Biochemist: What surface of the target does the binder cover?

Structural biologist: A mostly helical face of a DUF3572 family protein from Hyphomicrobiales, along with adjoining loops. It mixes nonpolar patches with polar and charged side chains. Every structure and binding outcome discussed here is a computational prediction, not a measurement.

Biochemist: The binder is a nanobody, and numbering is sequential along each chain.

The target sequence is: MADAEDTAIAVLVWLAGEPELMGRFLALTGLEASNMRDAAKEPGFLAGVLGFLMNHEPTLMDFCAATDTKPETVARAFHALGGAGEAG

The starting nanobody is: EVQLVESGGGVVQPGGSLRLSCAASGFTISSLSTYWYRQAAGIERELIASIDSEGNTYYVDSVKGRFTISRDNSENTMYLQMNSLRAEDTGLYYCTALEQVGPRGGFLRYRTYWGQGTLVTVSS

The predicted pose of the binder on its target:
């Protein structure tokens, strides 16, 4: 759990240095950049941050290369935070 | 209703090959990011391969060069071709799909669909 939250926070820190990706994230969520710090306190937001990476392979790989993180660690964190309900 | 059904598992000798299938219903297989997970006894399910809606693929190091993920849109099916199988490849193999169900209150929301799993046993 704490490791999963740390992973999601690392994604947010990385996104802060990626203006184009940050813009896409904000557009998808409807958030303003000024609201990100407060949003990061919510567990549901952190799961969504990881889902953003999971749903676009090139973005996931860029994050992992930049931070020396394995993609399977991101996937594990996503599920640990309960990022999606099980269907069926 | 979205469903995923895995098939193709079985018993095979080391060095052998198997092809797993993941038949999708309720969505077009190429419209979502889809994944293969593997669960060995006593271990959490772990991502081993993925393909996103744009066709970009990822493989974990332990399977890279041996496994190939693909899709056949006419059959609405994802495949995992497994070559040069090893004893450590033994486990339950699940296919999954990730659906964005839209933002809600500024948060991205997702739903993960899981198949039932198909068993692969690599033994001499």
């Amino acid at each position: 759990m704490a490791d999963a939250e740390d992973t999601a926070i690392a994604v947010l820190v990385w996104l802060a240095g990626e203006p184009e990706l940050m813009g896409r994230f904000l557009a998808l969520t409807g958030l303003e950049a000024s609201n990100m710090r407060d949003a990061a306190k919510e567990p549901g937001f952190l799961a969504g941050v990881l889902g953003f990476l999971m749903n676009h392979e090139p973005t996931l790989m860029d994050f992992c290369a930049a931070t020396d993180t394995k993609p399977e660690t991101v996937a594990r964190a996503f599920h640990a935070l309960g990022g999606a309900g099980e269907a069926g | 209703e979205v469903q995923l059904v895995e098939s193709g598992g079985g018993v095979v000798q080391p060095g052998g090959s198997l092809r797993l299938s993941c038949a999708a219903s309720g969505f077009t297989i190429s419209s979502l990011s889809t994944y293969w997970y593997r669960q060995a006894a006593g271990i959490e399910r772990e991502l081993i391969a993925s393909i996103d809606s744009e066709g970009n693929t990822y493989y974990v190091d332990s399977v890279k060069g041996r496994f190939t993920i693909s899709r056949d849109n006419s059959e609405n099916t994802m495949y995992l071709q497994m070559n040069s199988l090893r004893a450590e490849d033994t486990g339950l193999y699940y296919c999954t799909a990730l659906e964005q169900v839209g933002p809600r209150g500024g948060f991205l929301r997702y739903r993960t669909y899981w198949g039932q799993g198909t068993l692969v046993t690599v033994s001499s």

How do they meet?

Structural biologist: The nanobody's third binding loop, CDR3, lies across target F25, L28, F45, F52 and F78. CDR1 meets target M54 and N55, CDR2 sits around target E57, and the framework reaches the target helix bearing A75 and H79. Each candidate carries substitutions in the nanobody and is compared with the incumbent, the best design so far.

Biochemist: Take Y35→E with P103→N. In CDR1, Y35 rests against target M54 and hydrogen-bonds to its backbone, while P103 in CDR3 touches target T29. What is the net effect on binding?

Structural biologist: A large predicted loss, so the starting design stays. The candidate cannot be placed reliably on the target. Putting a charge where a ring meets methionine may be costly, but either substitution could be responsible.

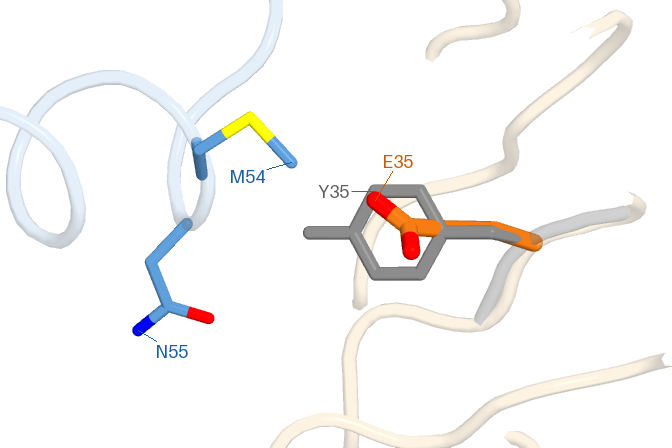
Y35→E laid onto the earlier pose, with the old side chain gray, the new one orange, and target M54 and N55 blue. Dashes in these pictures mark polar contacts in a single prediction; some don't hold up in repeat predictions, and the text doesn't count them.

Biochemist: G106 in CDR3 only grazes target T29, L31 and F45. How would you characterise G106→S?

Structural biologist: Predicted binding is essentially unchanged, and glycine stays. Serine grazes the same residues, apparently adding little, while binder Y110 loses a hydrogen bond to the backbone of target G51.

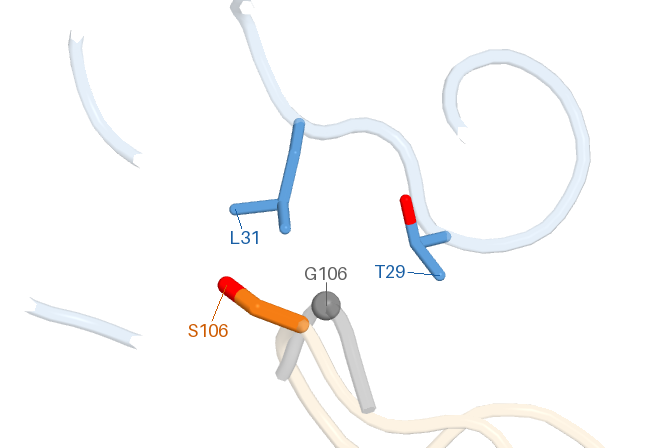
G106→S beside target T29 and L31.

Biochemist: S33 in CDR1 hydrogen-bonds to the side chain and backbone of target N55, and E54 in CDR2 brushes target H56. Is S33→V with E54→Q worse than the incumbent?

Structural biologist: No, they are predicted to be comparable, and neither substitution is kept. Valine rests against target N55 without those bonds, glutamine still brushes target H56, and binder D52 loses its bond to the backbone of target E57. New packing may offset the lost bonds.

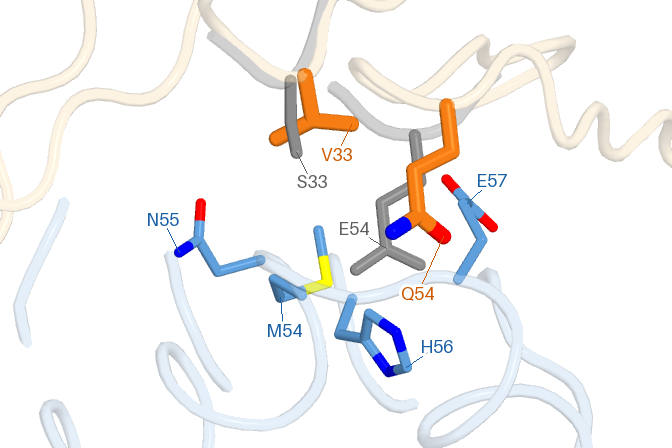
S33→V and E54→Q with target M54, N55, H56 and E57.

Biochemist: F107 in CDR3 lies against target E42, G44 and F45. Will F107→I let the nanobody engage more strongly?

Structural biologist: Yes, more strongly in the prediction, and this becomes the incumbent. Isoleucine touches the same residues, and binder Y110 gains a backbone-to-backbone hydrogen bond with target G85. Perhaps the smaller nonpolar side chain lets the loop settle more comfortably.

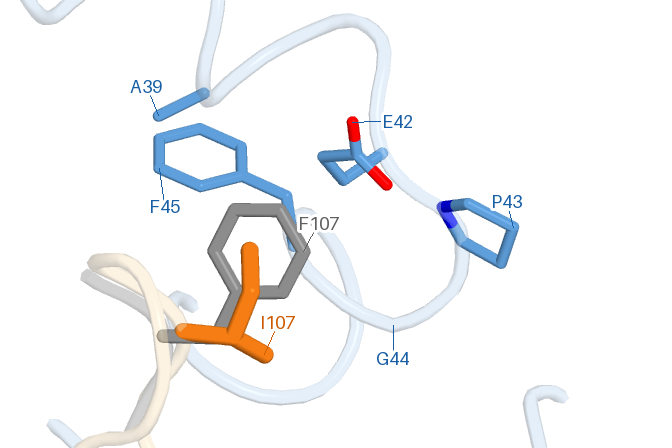
F107→I near target E42, G44 and F45.

Biochemist: S50 in CDR2 hydrogen-bonds to target E57. What is the net effect of S50→R?

Structural biologist: A net loss in modelled binding, so serine stays. Arginine forms a salt bridge with target E57 and reaches L60, but hydrogen bonds from binder S33 to target N55 and binder E54 to target H56 disappear. Its bulk probably disturbs the neighbours more than the charge pairing repays.

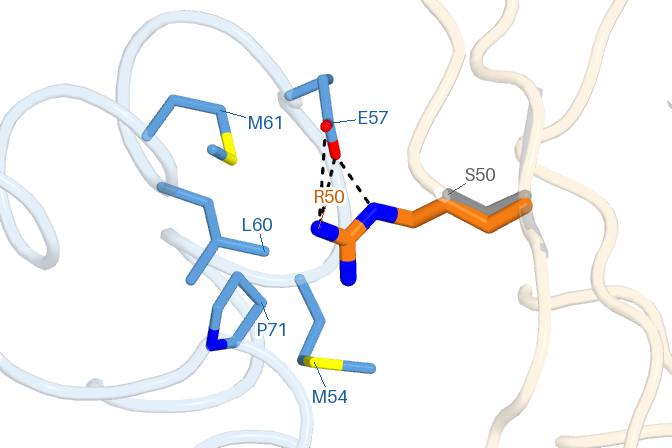
S50→R with target E57, L60 and M61.

Biochemist: L98 in CDR3 nestles against target M54, N55 and F78. Characterise the outcome of L98→K.

Structural biologist: Predicted binding is severely impaired, and the candidate is dropped. No dependable arrangement of the complex emerges. I infer that lysine's charge is poorly tolerated between methionine and phenylalanine, where it would have to shed water without an acidic partner.

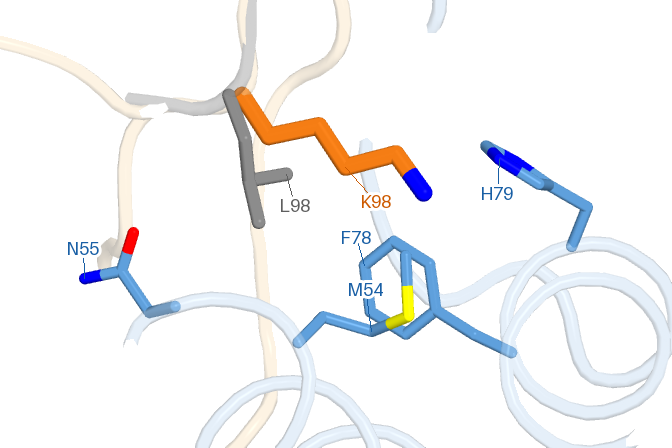
L98→K laid onto the earlier pose, with target M54, N55 and F78.

Biochemist: Y110 in CDR3 contacts target G51, N55, F78 and A84, and hydrogen-bonds to the backbone of target G51, F52 and G85. Is Y110→F worse at binding?

Structural biologist: No, it is predicted to be better, and it joins I107 in the incumbent. Phenylalanine keeps the packing against target G51, N55 and F78 and the backbone bond to G85, while binder Y58 gains contact with target E57. The hydroxyl's bonds are gone, suggesting they do not repay the cost of burying a polar group.

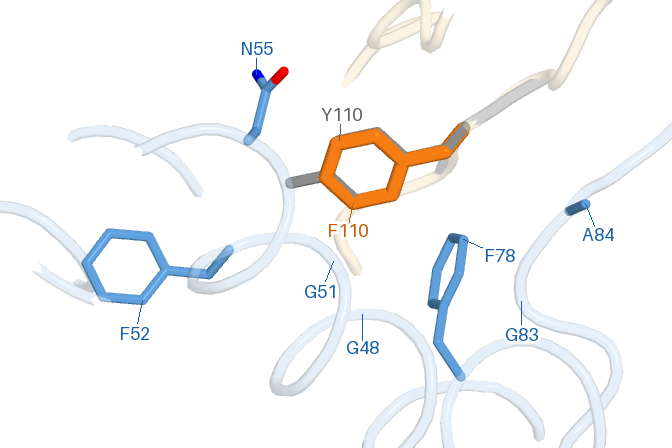
Y110→F among target G51, F52, N55 and F78.

Biochemist: With that ring against target G51, N55 and F78, will F110→S strengthen engagement?

Structural biologist: No, weaker engagement is expected, so F110 stays. Of those contacts, serine retains only target F78, and the bond to target G85 goes. Binder Q100 gains a bond to the backbone of target G51, but binder Y58 leaves target E57. The ring seems to fill space that serine cannot.

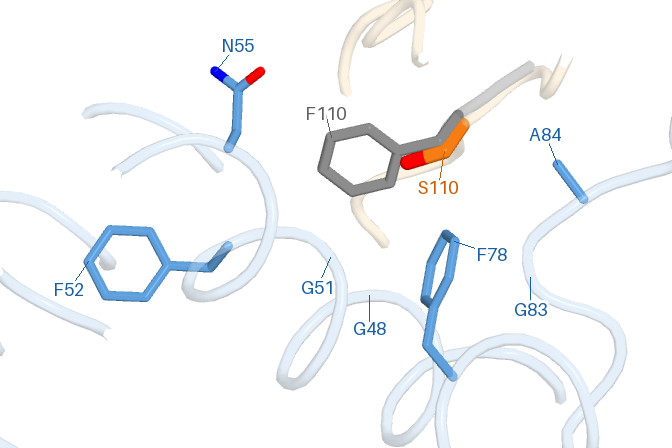
F110→S among target G51, N55 and F78.

Biochemist: D52 in CDR2 touches target E57 and hydrogen-bonds to its backbone. What does D52→I do on balance?

Structural biologist: It lowers predicted binding and is set aside. Isoleucine contacts target E57 and P58 without the hydrogen bond. Binder N56 loses its contacts with both, and binder E54 loses its bond to target H56. A side chain branching so near the backbone may displace its neighbours.

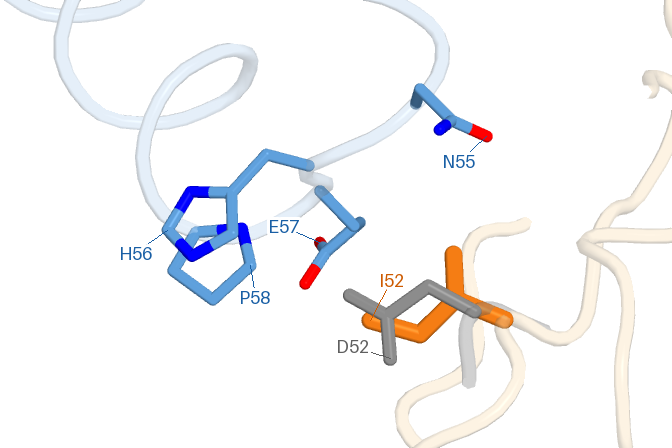
D52→I beside target H56, E57 and P58.

Biochemist: R111 in CDR3 has only glancing contact with target G85. How do you describe the outcome of R111→V?

Structural biologist: Computed binding is about the same, so arginine remains. Valine skims target A84, G85 and A87, while binder F110 gains contact with target A84 and binder W114 with target E86. These additions near the target's chain end appear to be worth little.

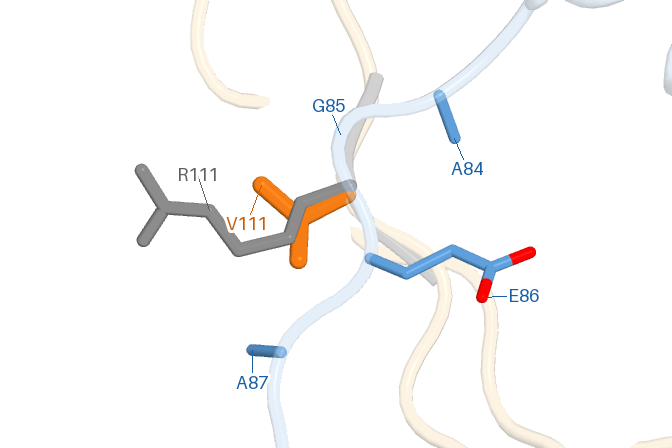
R111→V with target A84, G85, E86 and A87.

Biochemist: G106→S comes up again, now alongside I107 and F110, with the glycine still grazing target T29, L31 and F45. Is it worse than the incumbent?

Structural biologist: No, the predictions are comparable, and the incumbent stands. Serine now rests on target L31, but binder P103 loses contact with target T29, plausibly an even trade.

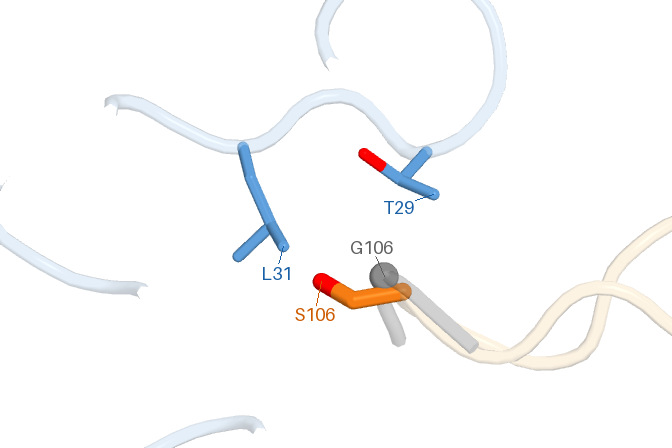
G106→S next to target T29 and L31.

Biochemist: Will L98→T, replacing the leucine against target M54, N55 and F78, give a stronger hold?

Structural biologist: No, the modelled hold is weaker, and leucine stays. Threonine reaches only target F78. Binder S33 also loses its bond to the backbone of target N55, and binder E54 its bond to target H56. Taken with lysine, this suggests the site needs both reach and nonpolar character.

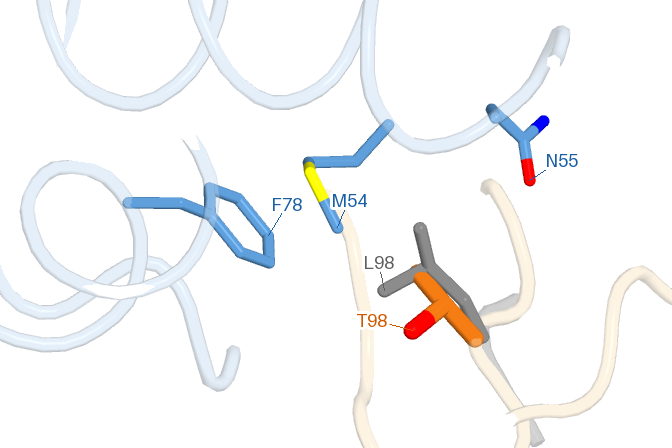
L98→T with target M54, N55 and F78.

Biochemist: In CDR2, D52 bonds to the backbone of target E57, which binder T57 scarcely reaches. What is the net effect of D52→F with T57→H?

Structural biologist: No appreciable effect is predicted, and neither is adopted. Phenylalanine lies against target M54, E57 and L60, while histidine makes no lasting contact. Binder N56 gains a hydrogen bond to target E57, but binder S33 and S50 lose bonds to target N55 and E57 respectively. Broader packing may compensate, so aspartate does not look indispensable.

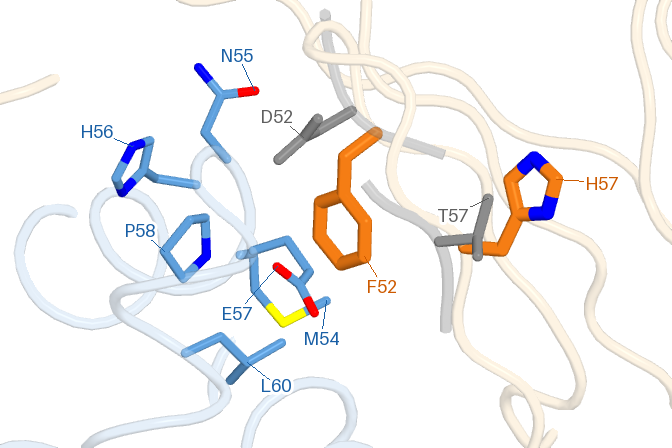
D52→F and T57→H near target M54, E57 and L60.

Biochemist: In CDR3, L108 sits among target F25, L28, T29, G48 and F52, while T112 lightly touches target F78, H79, A84, E86 and A87. Characterise L108→R with T112→V.

Structural biologist: Expected binding is greatly impaired, and the pair is discarded. There is no trustworthy placement to read contacts from. Arginine's charge in that nonpolar pocket is the likelier cause, although the valine's part cannot be separated.

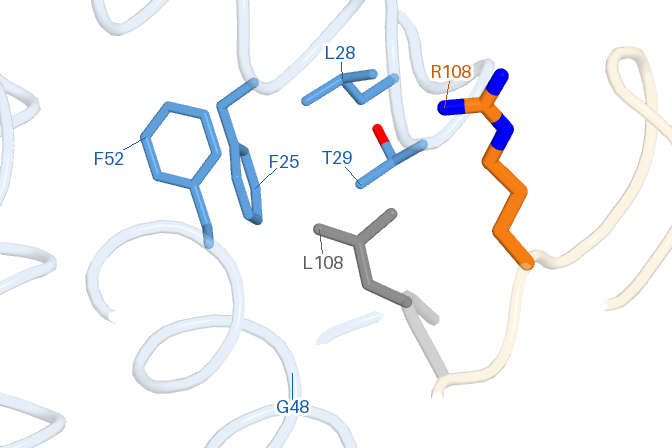
L108→R laid onto the earlier pose, with target F25, L28 and F52.

Biochemist: Is L108→M alone, in that same pocket, worse than the incumbent?

Structural biologist: Yes, it is predicted to bind worse, so leucine remains. Methionine touches all the same target residues, so the contacts do not explain the loss. Its more flexible chain may fit less snugly.

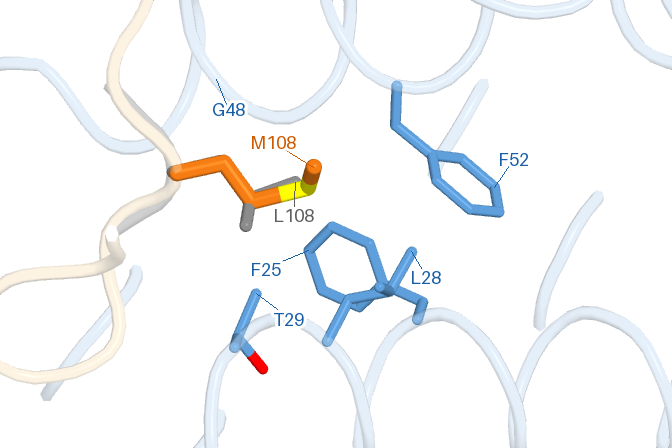
L108→M among target F25, L28, T29, G48 and F52.

Biochemist: Will R111→N, where arginine just brushes target G85, make engagement stronger?

Structural biologist: No, it is modelled as about equally strong and is not kept. Asparagine has no persistent target contact, and binder Y58 loses touch with target E57. As with valine, the side chain here seems to matter little.

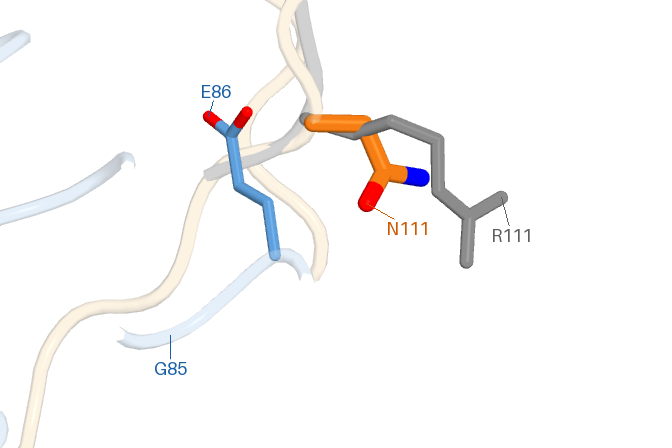
R111→N near target G85 and E86.

Biochemist: T34 in CDR1 makes no consistent contact with the target. What is the net result of T34→S?

Structural biologist: No real change in predicted binding, so threonine stays. Serine also remains clear of the target, which probably explains why losing a methyl group goes unnoticed.

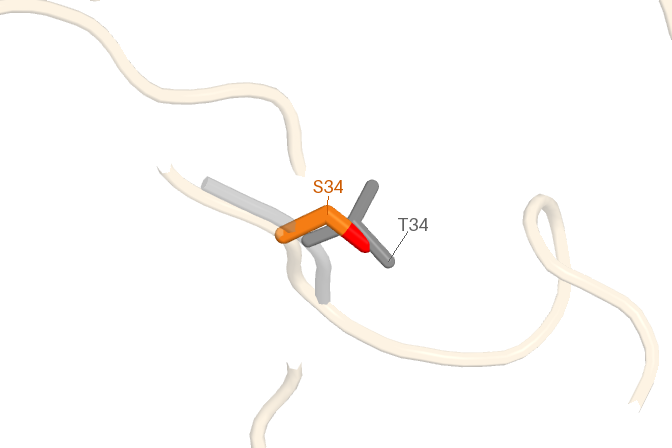
T34→S, with no target residue close enough to draw.

Biochemist: In CDR3, V101 has no stable target contact, and P103 leans on target L28 and T29. How would you characterise V101→L with P103→S?

Structural biologist: Predicted binding improves, and both enter the incumbent. Serine hydrogen-bonds to the backbone of target L28 and T29 while still touching T29, and binder Q100 gains a bond to target N55. L101 stays off the target. Proline cannot donate hydrogen bonds, so serine is an appealing explanation, but leucine could help shape the loop, and the credit belongs to the pair.

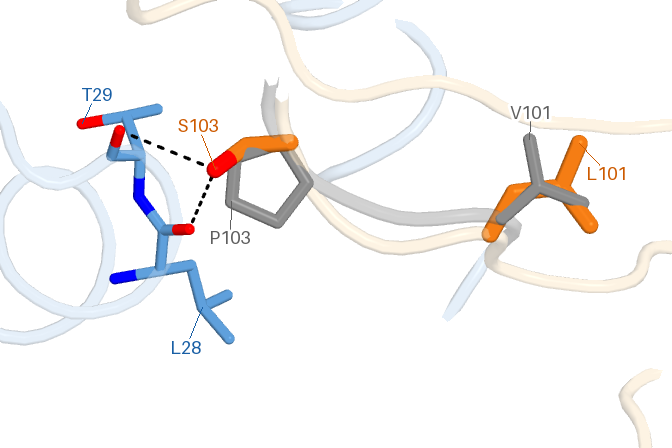
P103→S and V101→L with target L28 and T29.

Biochemist: G106 skims target T29, L31 and F45, and L108 occupies the pocket lined by target F25, L28 and F52. Is G106→D with L108→F worse at binding?

Structural biologist: Yes, far worse by prediction, so the incumbent holds. Aspartate finds no steady partner. Phenylalanine touches target F25, T29, G48 and V49 but loses L28 and F52. Binder E54, Q100 and S103 lose their bonds to target H56, N55 and T29 respectively. The ring may be too bulky, though aspartate could also strain the loop.

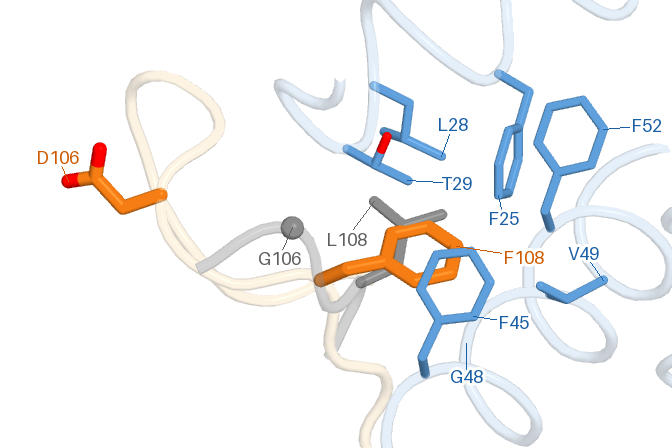
L108→F and G106→D with target F25, L28, T29, V49 and F52.

Biochemist: Which design is best overall?

Structural biologist: The one carrying V101→L, P103→S, F107→I and Y110→F. It is predicted to bind far better than the starting nanobody, with moderate confidence in the modelled interface.

Its sequence is: EVQLVESGGGVVQPGGSLRLSCAASGFTISSLSTYWYRQAAGIERELIASIDSEGNTYYVDSVKGRFTISRDNSENTMYLQMNSLRAEDTGLYYCTALEQLGSRGGILRFRTYWGQGTLVTVSS

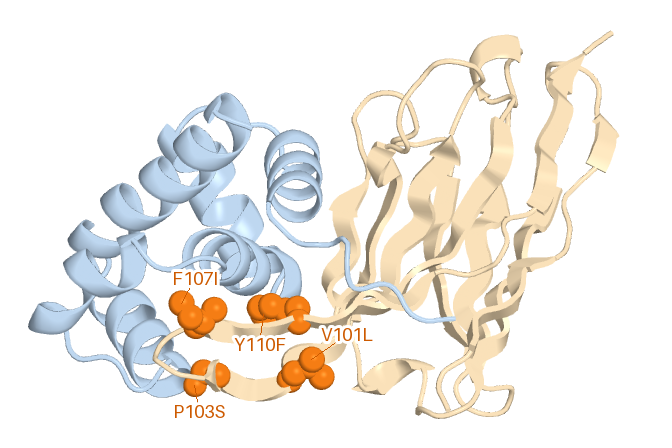
The whole final complex, with the target pale blue, the binder pale orange, and side chains that differ from the start as orange spheres.

Biochemist: What does this target want from a binder?

Structural biologist: The predictions favor well-fitted nonpolar side chains in CDR3: leucine at 98 against target M54 and F78, leucine at 108 among target F25, L28 and F52, isoleucine at 107 beside target G44 and F45, and phenylalanine at 110 over target G51 and F78. They also favor serine at 103, bonding to the target backbone, together with leucine at 101.

Around that core, the best model keeps hydrogen bonds from binder S33, Y35, S50, D52, E54 and Q100 to the target stretch from M54 to E57, though some can be traded for packing. Binder Y37 and Y58 bond to target H79 and E72, but their importance is untested. The substitutions tried at binder 34 and 111, and serine at 106, make little difference.

The predictions argue against charge or a shorter side chain at 98, serine in place of the ring at 110, arginine at 50 and isoleucine at 52. Every candidate replacing L108 also fares worse, as does Y35→E paired with P103→N. They favor judging a new contact by what it displaces, since even a salt bridge can come with a net loss.